The target is the archaeal sulfur reduction protein DsrE.

Target sequence: MGNITIGILTRPYGSRNIAFVLKLSKAAVEKGHSVKLWLSADSTTVLKKNQHKYKKTFHFEDDIKELLEKGVEIVACESCVEMRGVTKEDLIEGVPMKTMTWFMEAALTADASLLIGEE

Starting minibinder: HRRRRDDEDEDERRERRIEAKFFFRMLRMFQRQHVMSEDDFEEIMELAEKRGLDPSSGQVDEELEEEDDVEGDEGPPFVVFTPKPFRAAIAEQ

A model of the two together, with the target as the first chain:
Amino acid sequence: MGNITIGILTRPYGSRNIAFVLKLSKAAVEKGHSVKLWLSADSTTVLKKNQHKYKKTFHFEDDIKELLEKGVEIVACESCVEMRGVTKEDLIEGVPMKTMTWFMEAALTADASLLIGEE
Amino acid sequence: HRRRRDDEDEDERRERRIEAKFFFRMLRMFQRQHVMSEDDFEEIMELAEKRGLDPSSGQVDEELEEEDDVEGDEGPPFVVFTPKPFRAAIAEQ
Repeated sequence: MGNITIGILTRPYGSRNIAFVLKLSKAAVEKGHSVKLWLSADSTTVLKKNQHKYKKTFHFEDDIKELLEKGVEIVACESCVEMRGVTKEDLIEGVPMKTMTWFMEAALTADASLLIGEE
Repeated sequence: HRRRRDDEDEDERRERRIEAKFFFRMLRMFQRQHVMSEDDFEEIMELAEKRGLDPSSGQVDEELEEEDDVEGDEGPPFVVFTPKPFRAAIAEQ
């Protein structure tokens, strides 16, 4: 059992990075690892609740809820959601807001850490 | 035993330099991605100071990275930090 911290800054649509990170987190937690997942910048928009499914396009809300149920700690970048007009009430239940400083410390203390940014 | 104490101090300094390298690589990535506010930067630098992370301690590693950054980007769009072998060895004692 190990501690894994993952941060992601990429756009949720037109990039496969969100889907990759969610699959990685699921595999890790199913192997018994403790997973912390921090979404920042445009990635935070997948953390809004009540997103509509449209013609089998990108839709991550159910995947997020599954990970939360499996015990993955999923955290939104506070300034990023605020800048985008996303309130605490707009976020999927169980997703706290934390600062970039929280992520930096979590990443340093984990057994493995990954930070994915835009190309 | 002075010799053992000196070796432990060197291991701690090396581990701190490794932490500093990854910390400032992540910081530089946040800067390049334009996702860090001035308040974020100040808080992160306070964290660095609290943990004793010295940006200059990684200069040798930055020279090695210069060999990789020929095209002007400051590295790949991701940073990976894996478990330290020294923690595993210490835990077995």

All structures and binding effects here are model predictions, and experiments might show otherwise.

It seemed that Phe23Val + Asp40Glu + Ile44Leu + Ala91Gln, placed in the starting binder, was unfavorable to predicted binding. Val23 still reached the target's Met104 and Leu108, Glu40 added a hydrogen bond to its Ser79, and Leu44 added contact with its Thr101, while position 91 stayed clear. However, the binder's Phe30 lost the target's Met104, and its Met26 lost Ala107. Hydrophobic packing may have loosened, but no single mutation could be blamed.

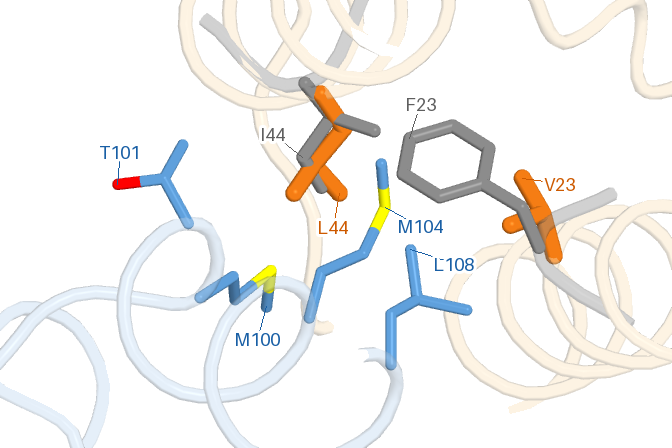
Binder mutations Ile44Leu and Phe23Val by the target's Met100, Thr101, Met104 and Leu108, with old side chains gray, new ones orange and target residues blue. These views use one predicted model apiece and draw its polar contacts as dashes; only those that persist from model to model count as bonds in the text.

Phe30Tyr, against the same baseline, was a probable impairment. In the binder's first helix, Phe30 had nestled among the target's Leu9, Trp38, Met100, Phe103, Met104 and Leu115. Tyrosine hydrogen-bonded to the target's Trp38 and Ser40 but gave up Phe103, Met104 and Leu115. Satisfying the hydroxyl apparently drew the ring away from a greasy pocket that was worth more than the new bonds.

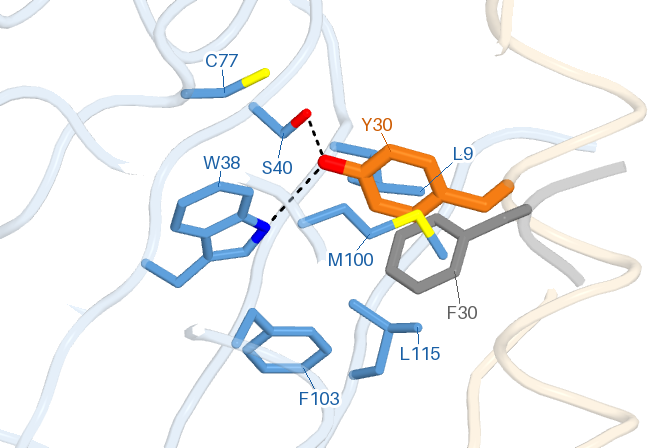
Phe30Tyr among target residues including Leu9, Trp38, Ser40 and Phe103.

The Met36Phe + Val79Leu variant lost predicted affinity. The binder's loop residue 36 still lay against the target's Met100, and its strand residue 79 kept a backbone hydrogen bond to the target's Leu115. Only the contact between the binder's Gln33 and the target's Gly117 disappeared, which explained little.

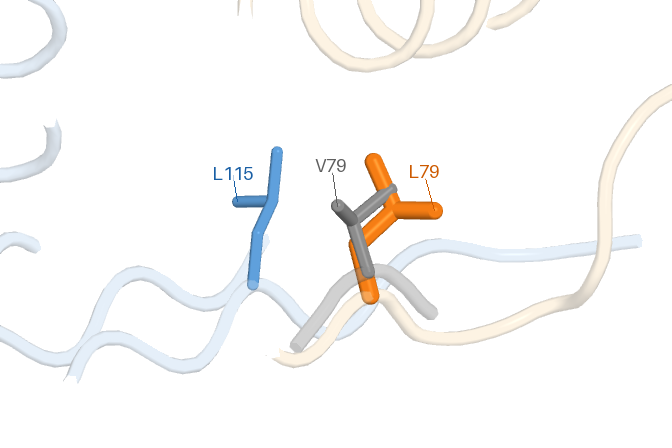
Val79Leu beside the target's Leu115.

The Phe30His + Glu43Leu + Ile44Leu + Pro77Leu variant's affinity probably sank far below the baseline. It could not be placed reliably on the target, so its contacts were unknown. Histidine brought polarity to the pocket-filling position, and Leu43 could not make the side-chain hydrogen bond that Glu43 had made to the target's Thr101. Either might have contributed, as might the other mutations.

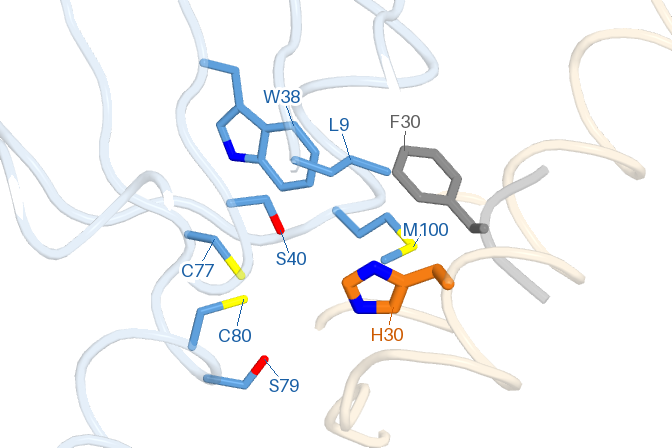
Phe30His, with the variant laid onto the earlier design's pose, near the target's Leu9, Trp38 and Met100.

In the next design, Met29Leu + Val80Tyr rendered the binder stickier toward the target in the prediction, and it became the baseline. Leu29, in the first helix, met the target's Leu115 as methionine had. Tyr80, on the binder's strand, only grazed the target's Ser113 and Leu114, as valine had. Leucine's lower flexibility and good helix propensity might have helped, but the contacts neither explained the gain nor separated the mutations.

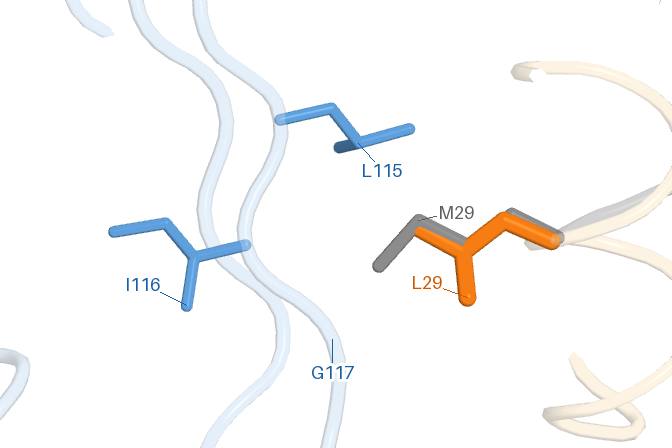
Met29Leu near the target's Leu115, Ile116 and Gly117.

Asp40Glu alone, compared with this new baseline, produced looser predicted binding. Asp40, in the binder's second helix, had rested against the target's Met100. The longer glutamate left it to hydrogen-bond with the target's Ser79, probably a poor trade, since water competes for such bonds. This may also have contributed to the first design's decline, although Glu40 had kept its Met100 contact there.

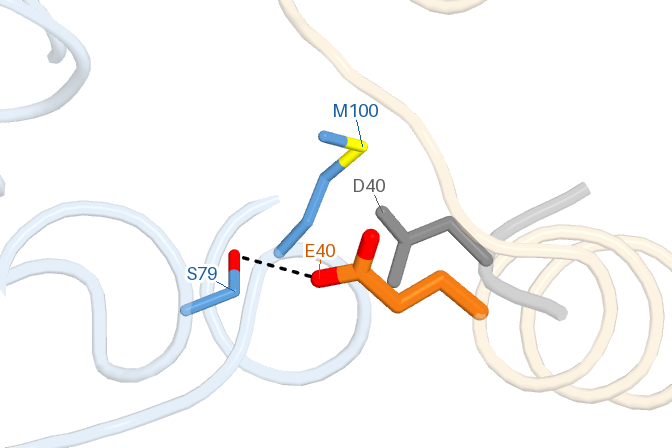
Asp40Glu with the target's Ser79 and Met100.

Val35Glu also appeared unfavorable to computed binding. This binder loop residue had skimmed the target's Leu9, Ala41 and Met100, whereas glutamate reached its Met83 and formed a salt bridge with its Arg84. Meanwhile, the binder's Asp40 lost the target's Met100, and its Ile44 lost Thr101. The charge pair may have shifted the loop at the second helix's expense.

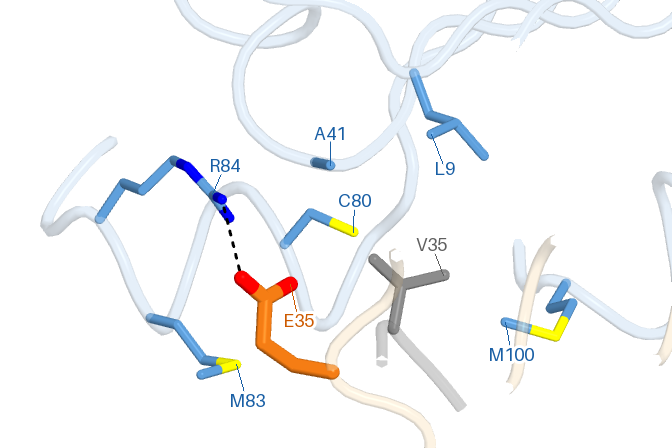
Val35Glu amid target residues including Leu9, Met83, Arg84 and Met100.

Leu27Ala was a probable wash, and the baseline stayed. Both side chains only brushed the target's Met104 from the first helix. Elsewhere, gains such as the binder's Val35 meeting the target's Leu9 came with losses such as its Phe30 leaving the target's Trp38. The leucine seemed too peripheral for its bulk to matter.

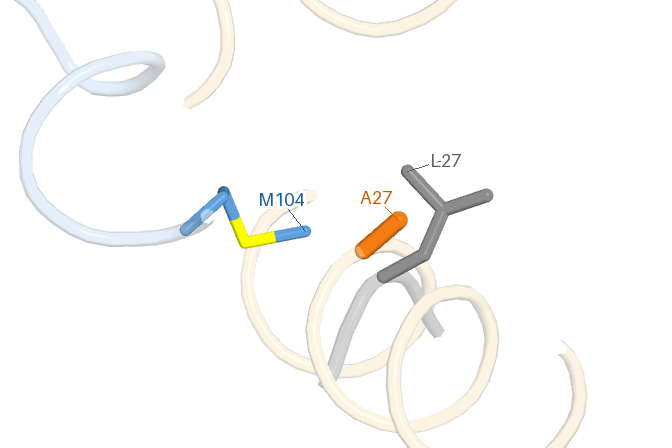
Leu27Ala near the target's Met104.

The Ile44Leu + Pro77Glu + Phe78Val + Pro83Arg variant gained predicted affinity and became the baseline. Leu44 kept isoleucine's contacts with the target's Met100, Thr101 and Met104. Glu77 retained the backbone bond to the target's Gly117 and lay more broadly along Gly117 to Glu119, while Val78 largely let go of the target's Ile116.

Where Pro83 had simply touched the target's Asp111, Arg83 made a backbone-to-backbone hydrogen bond with it and also bonded to the backbone of the target's Leu108 and Ala110. Proline lacks an amide hydrogen, whereas arginine supplies one, plus a side chain suited to carbonyls at a helix end. That was an attractive explanation, though the mutation was never tested alone.

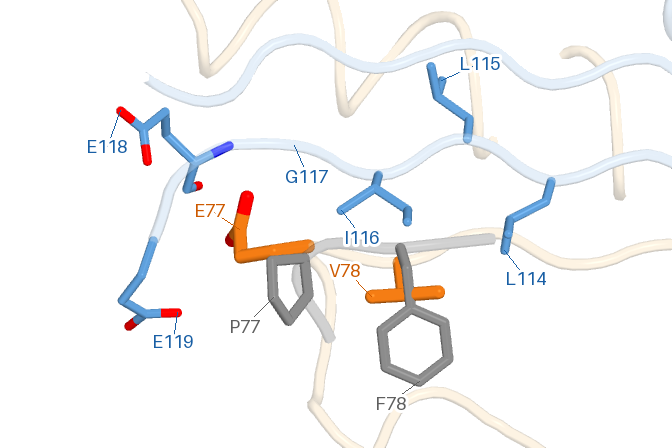
Pro77Glu and Phe78Val along the target's Leu114 through Glu119.

The Phe30Trp + Glu43Asp + Arg51His + Glu77Ile variant's affinity probably fell well below the baseline, and no trustworthy binding arrangement emerged. Tryptophan may have overfilled the pocket, and aspartate may have fallen short of the target's Thr101. Histidine was also unlikely to preserve the salt bridge from Arg51, in the second helix, to the target's Glu105. These possibilities could not be disentangled.

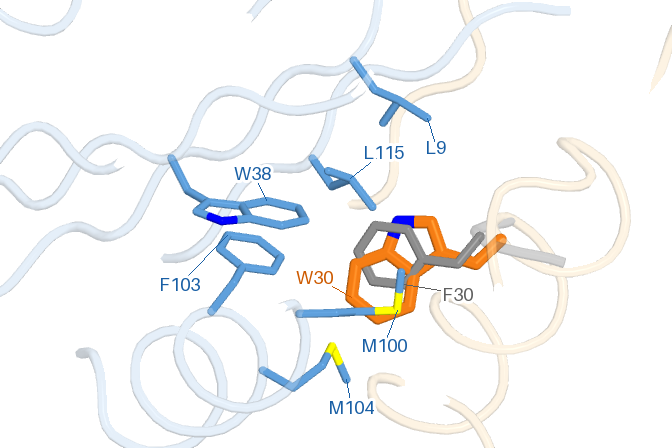
Phe30Trp with the target's Leu9, Trp38, Met100, Phe103, Met104 and Leu115.

Glu19Met + Phe30Leu + Arg51Lys + Leu53Asp made the binder much less sticky in the model. Met19 leaned more firmly on the target's Leu108, but Leu30 lost the pocket's aromatic residues, Trp38 and Phe103. Lys51 kept its charge yet lost both the salt bridge to the target's Glu105 and the contact with Leu108, and Asp53 lost a glancing touch on Leu108. Conservative substitutions at 30 and 51 apparently could not reproduce the original shape and reach, though their shares of the loss were unknown.

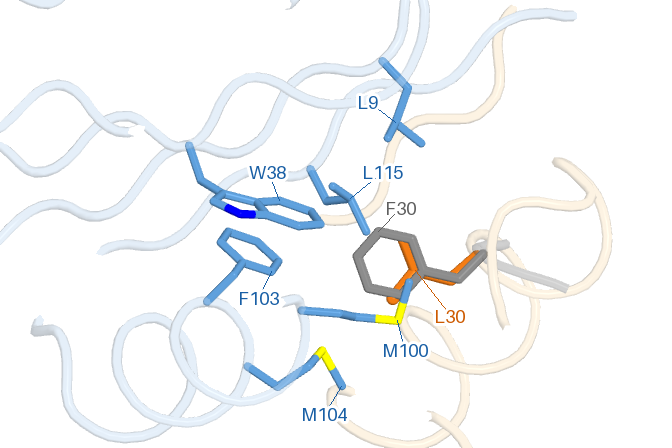
Phe30Leu among target residues including Trp38, Phe103 and Leu115.

Arg13His produced predicted binding about equivalent to the baseline and was not kept. Neither side chain at this first-helix position engaged the target consistently, so there was presumably little to lose.

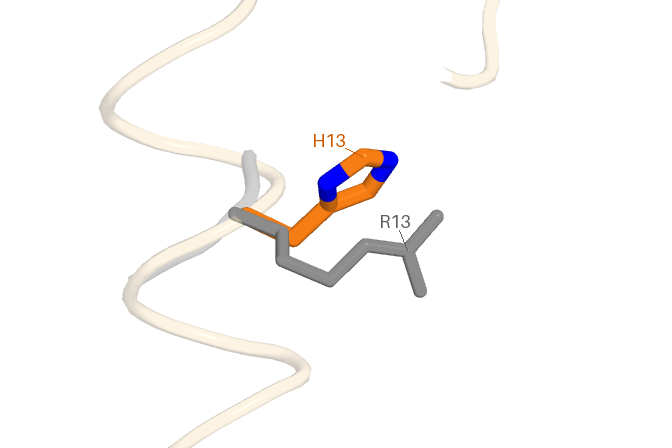
Arg13His, with no target residue close enough to be drawn.

It seemed that Leu47Ala + Arg51Gln was strongly unfavorable to modelled binding. Leu47 had covered the target's Met104 and Glu105, while Arg51 paired with Glu105 and lay against Leu108. Alanine and glutamine left only faint contacts. Removing both bulk and charge probably undid this part of the second helix's grip, although neither mutation was isolated.

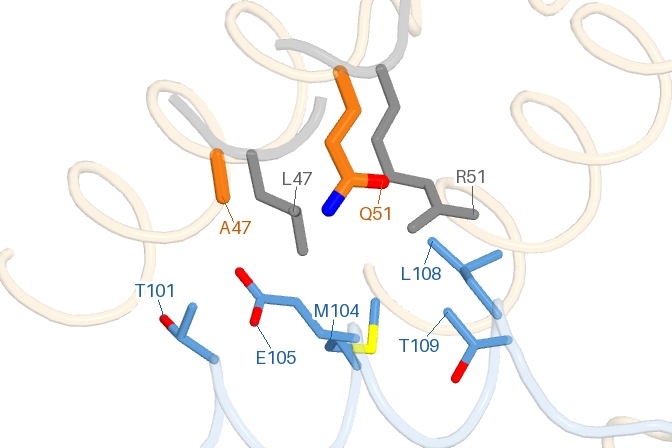
Leu47Ala and Arg51Gln facing the target's Thr101, Met104, Glu105, Leu108 and Thr109.

Val79Tyr was a probable impairment. The backbone bond to the target's Leu115 survived, but farther along, the binder's Arg83 and Phe86 lost side-on contact with the target's Asp111. Together with the earlier design containing Val79Leu, this suggested that larger residues sat less comfortably here than compact, strand-favoring valine.

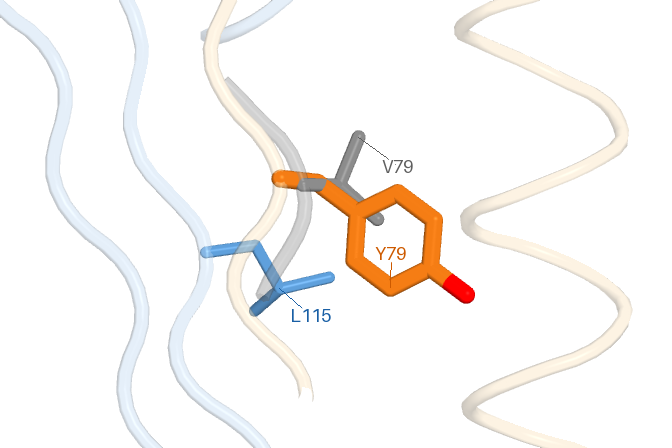
Val79Tyr beside the target's Leu115.

The Phe22Leu variant gained computed affinity and was carried forward as the baseline. In the first helix, Phe22 had touched the target's Ala107, Leu108 and Ser113. Leucine kept only Leu108, while the binder's Met26 picked up Ser113. The smaller side chain may have relieved crowding and let its neighbor settle.

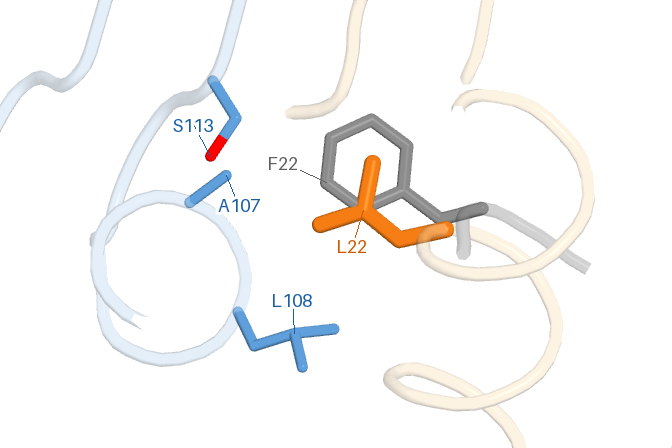
Phe22Leu near the target's Ala107, Leu108 and Ser113.

The Phe23Val + Glu92Asn variant's affinity probably dropped below the baseline. Position 92 stayed away from the target, whereas Val23 kept the target's Leu108 but lost Met104. The binder's Met26 lost the target's Ser113, and its Phe30 lost Met104, as in the first design containing Phe23Val. That recurrence made valine the likelier cause, perhaps because the ring had supported neighboring side chains, and valine is also a poor helix former.

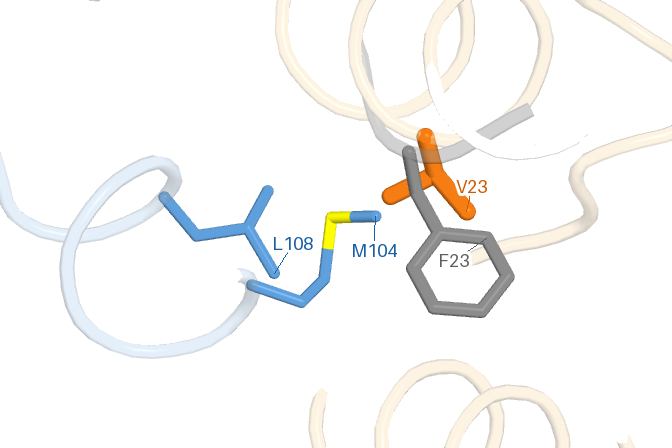
Phe23Val with the target's Met104 and Leu108.

Gln31Arg left the binder about as sticky as the baseline in the prediction and was not adopted. Although it adjoined Phe30, neither residue made lasting contact with the target, so the added charge apparently found no partner.

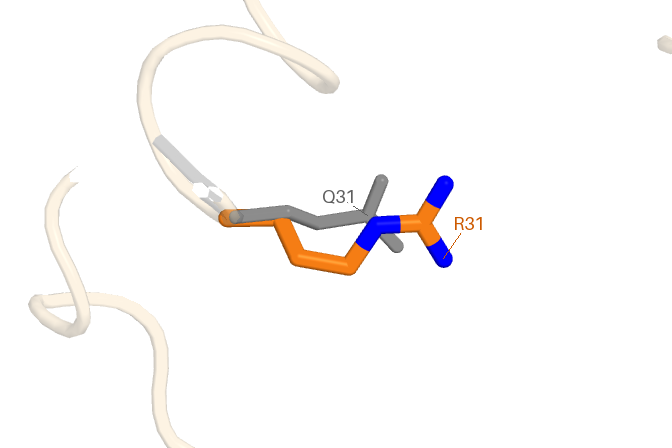
Gln31Arg, with no target residue near enough to be drawn.

The best design overall was therefore the Phe22Leu baseline, carrying Phe22Leu + Met29Leu + Ile44Leu + Pro77Glu + Phe78Val + Val80Tyr + Pro83Arg. It was predicted to bind far better than the starting binder, with a confidently modelled interface.

Final minibinder: HRRRRDDEDEDERRERRIEAKLFFRMLRLFQRQHVMSEDDFEELMELAEKRGLDPSSGQVDEELEEEDDVEGDEGPEVVYFTRKPFRAAIAEQ

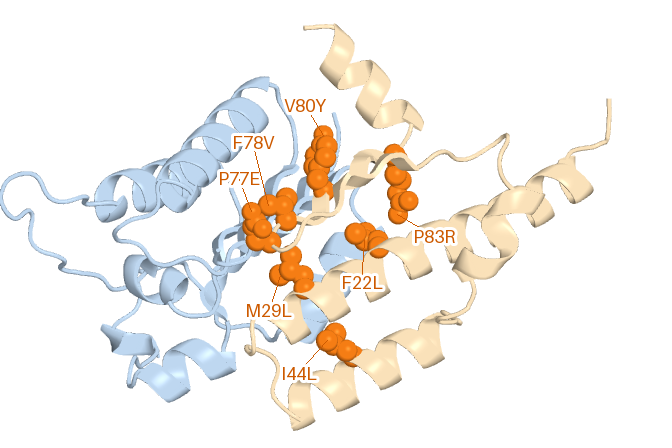
The whole final complex, with the target pale blue, the binder pale orange and side chains that differ from the start as orange spheres.

The predictions favored a close hydrophobic fit to the target's helix from Met100 to Leu108 and the adjoining pocket. On the binder, that meant phenylalanine at 30 between the target's Trp38, Phe103 and Leu115, supported by Phe23 and Met26, with leucine preferred to phenylalanine at 22. The second helix did best with a short Asp40, Glu43 bonded to the target's Thr101, aliphatic bulk at 44 and 47, and Arg51 reaching the target's Glu105, though the evidence for all but Asp40 came from combined mutations.

They also favored backbone pairing from binder positions 77, 79, 81 and 83 to the target's Gly117, Leu115, Ser113 and Asp111, with a compact valine at 79 and probably a hydrogen-bond donor such as arginine at 83. Binder positions 13, 27 and 31 tolerated the changes tried. The changes to avoid, by these predictions, were replacing Phe30, shrinking Phe23 or the Leu47 and Arg51 pair, enlarging Val79, and adding polar bonds at 35 or 40 at the cost of packing around the target's Met100.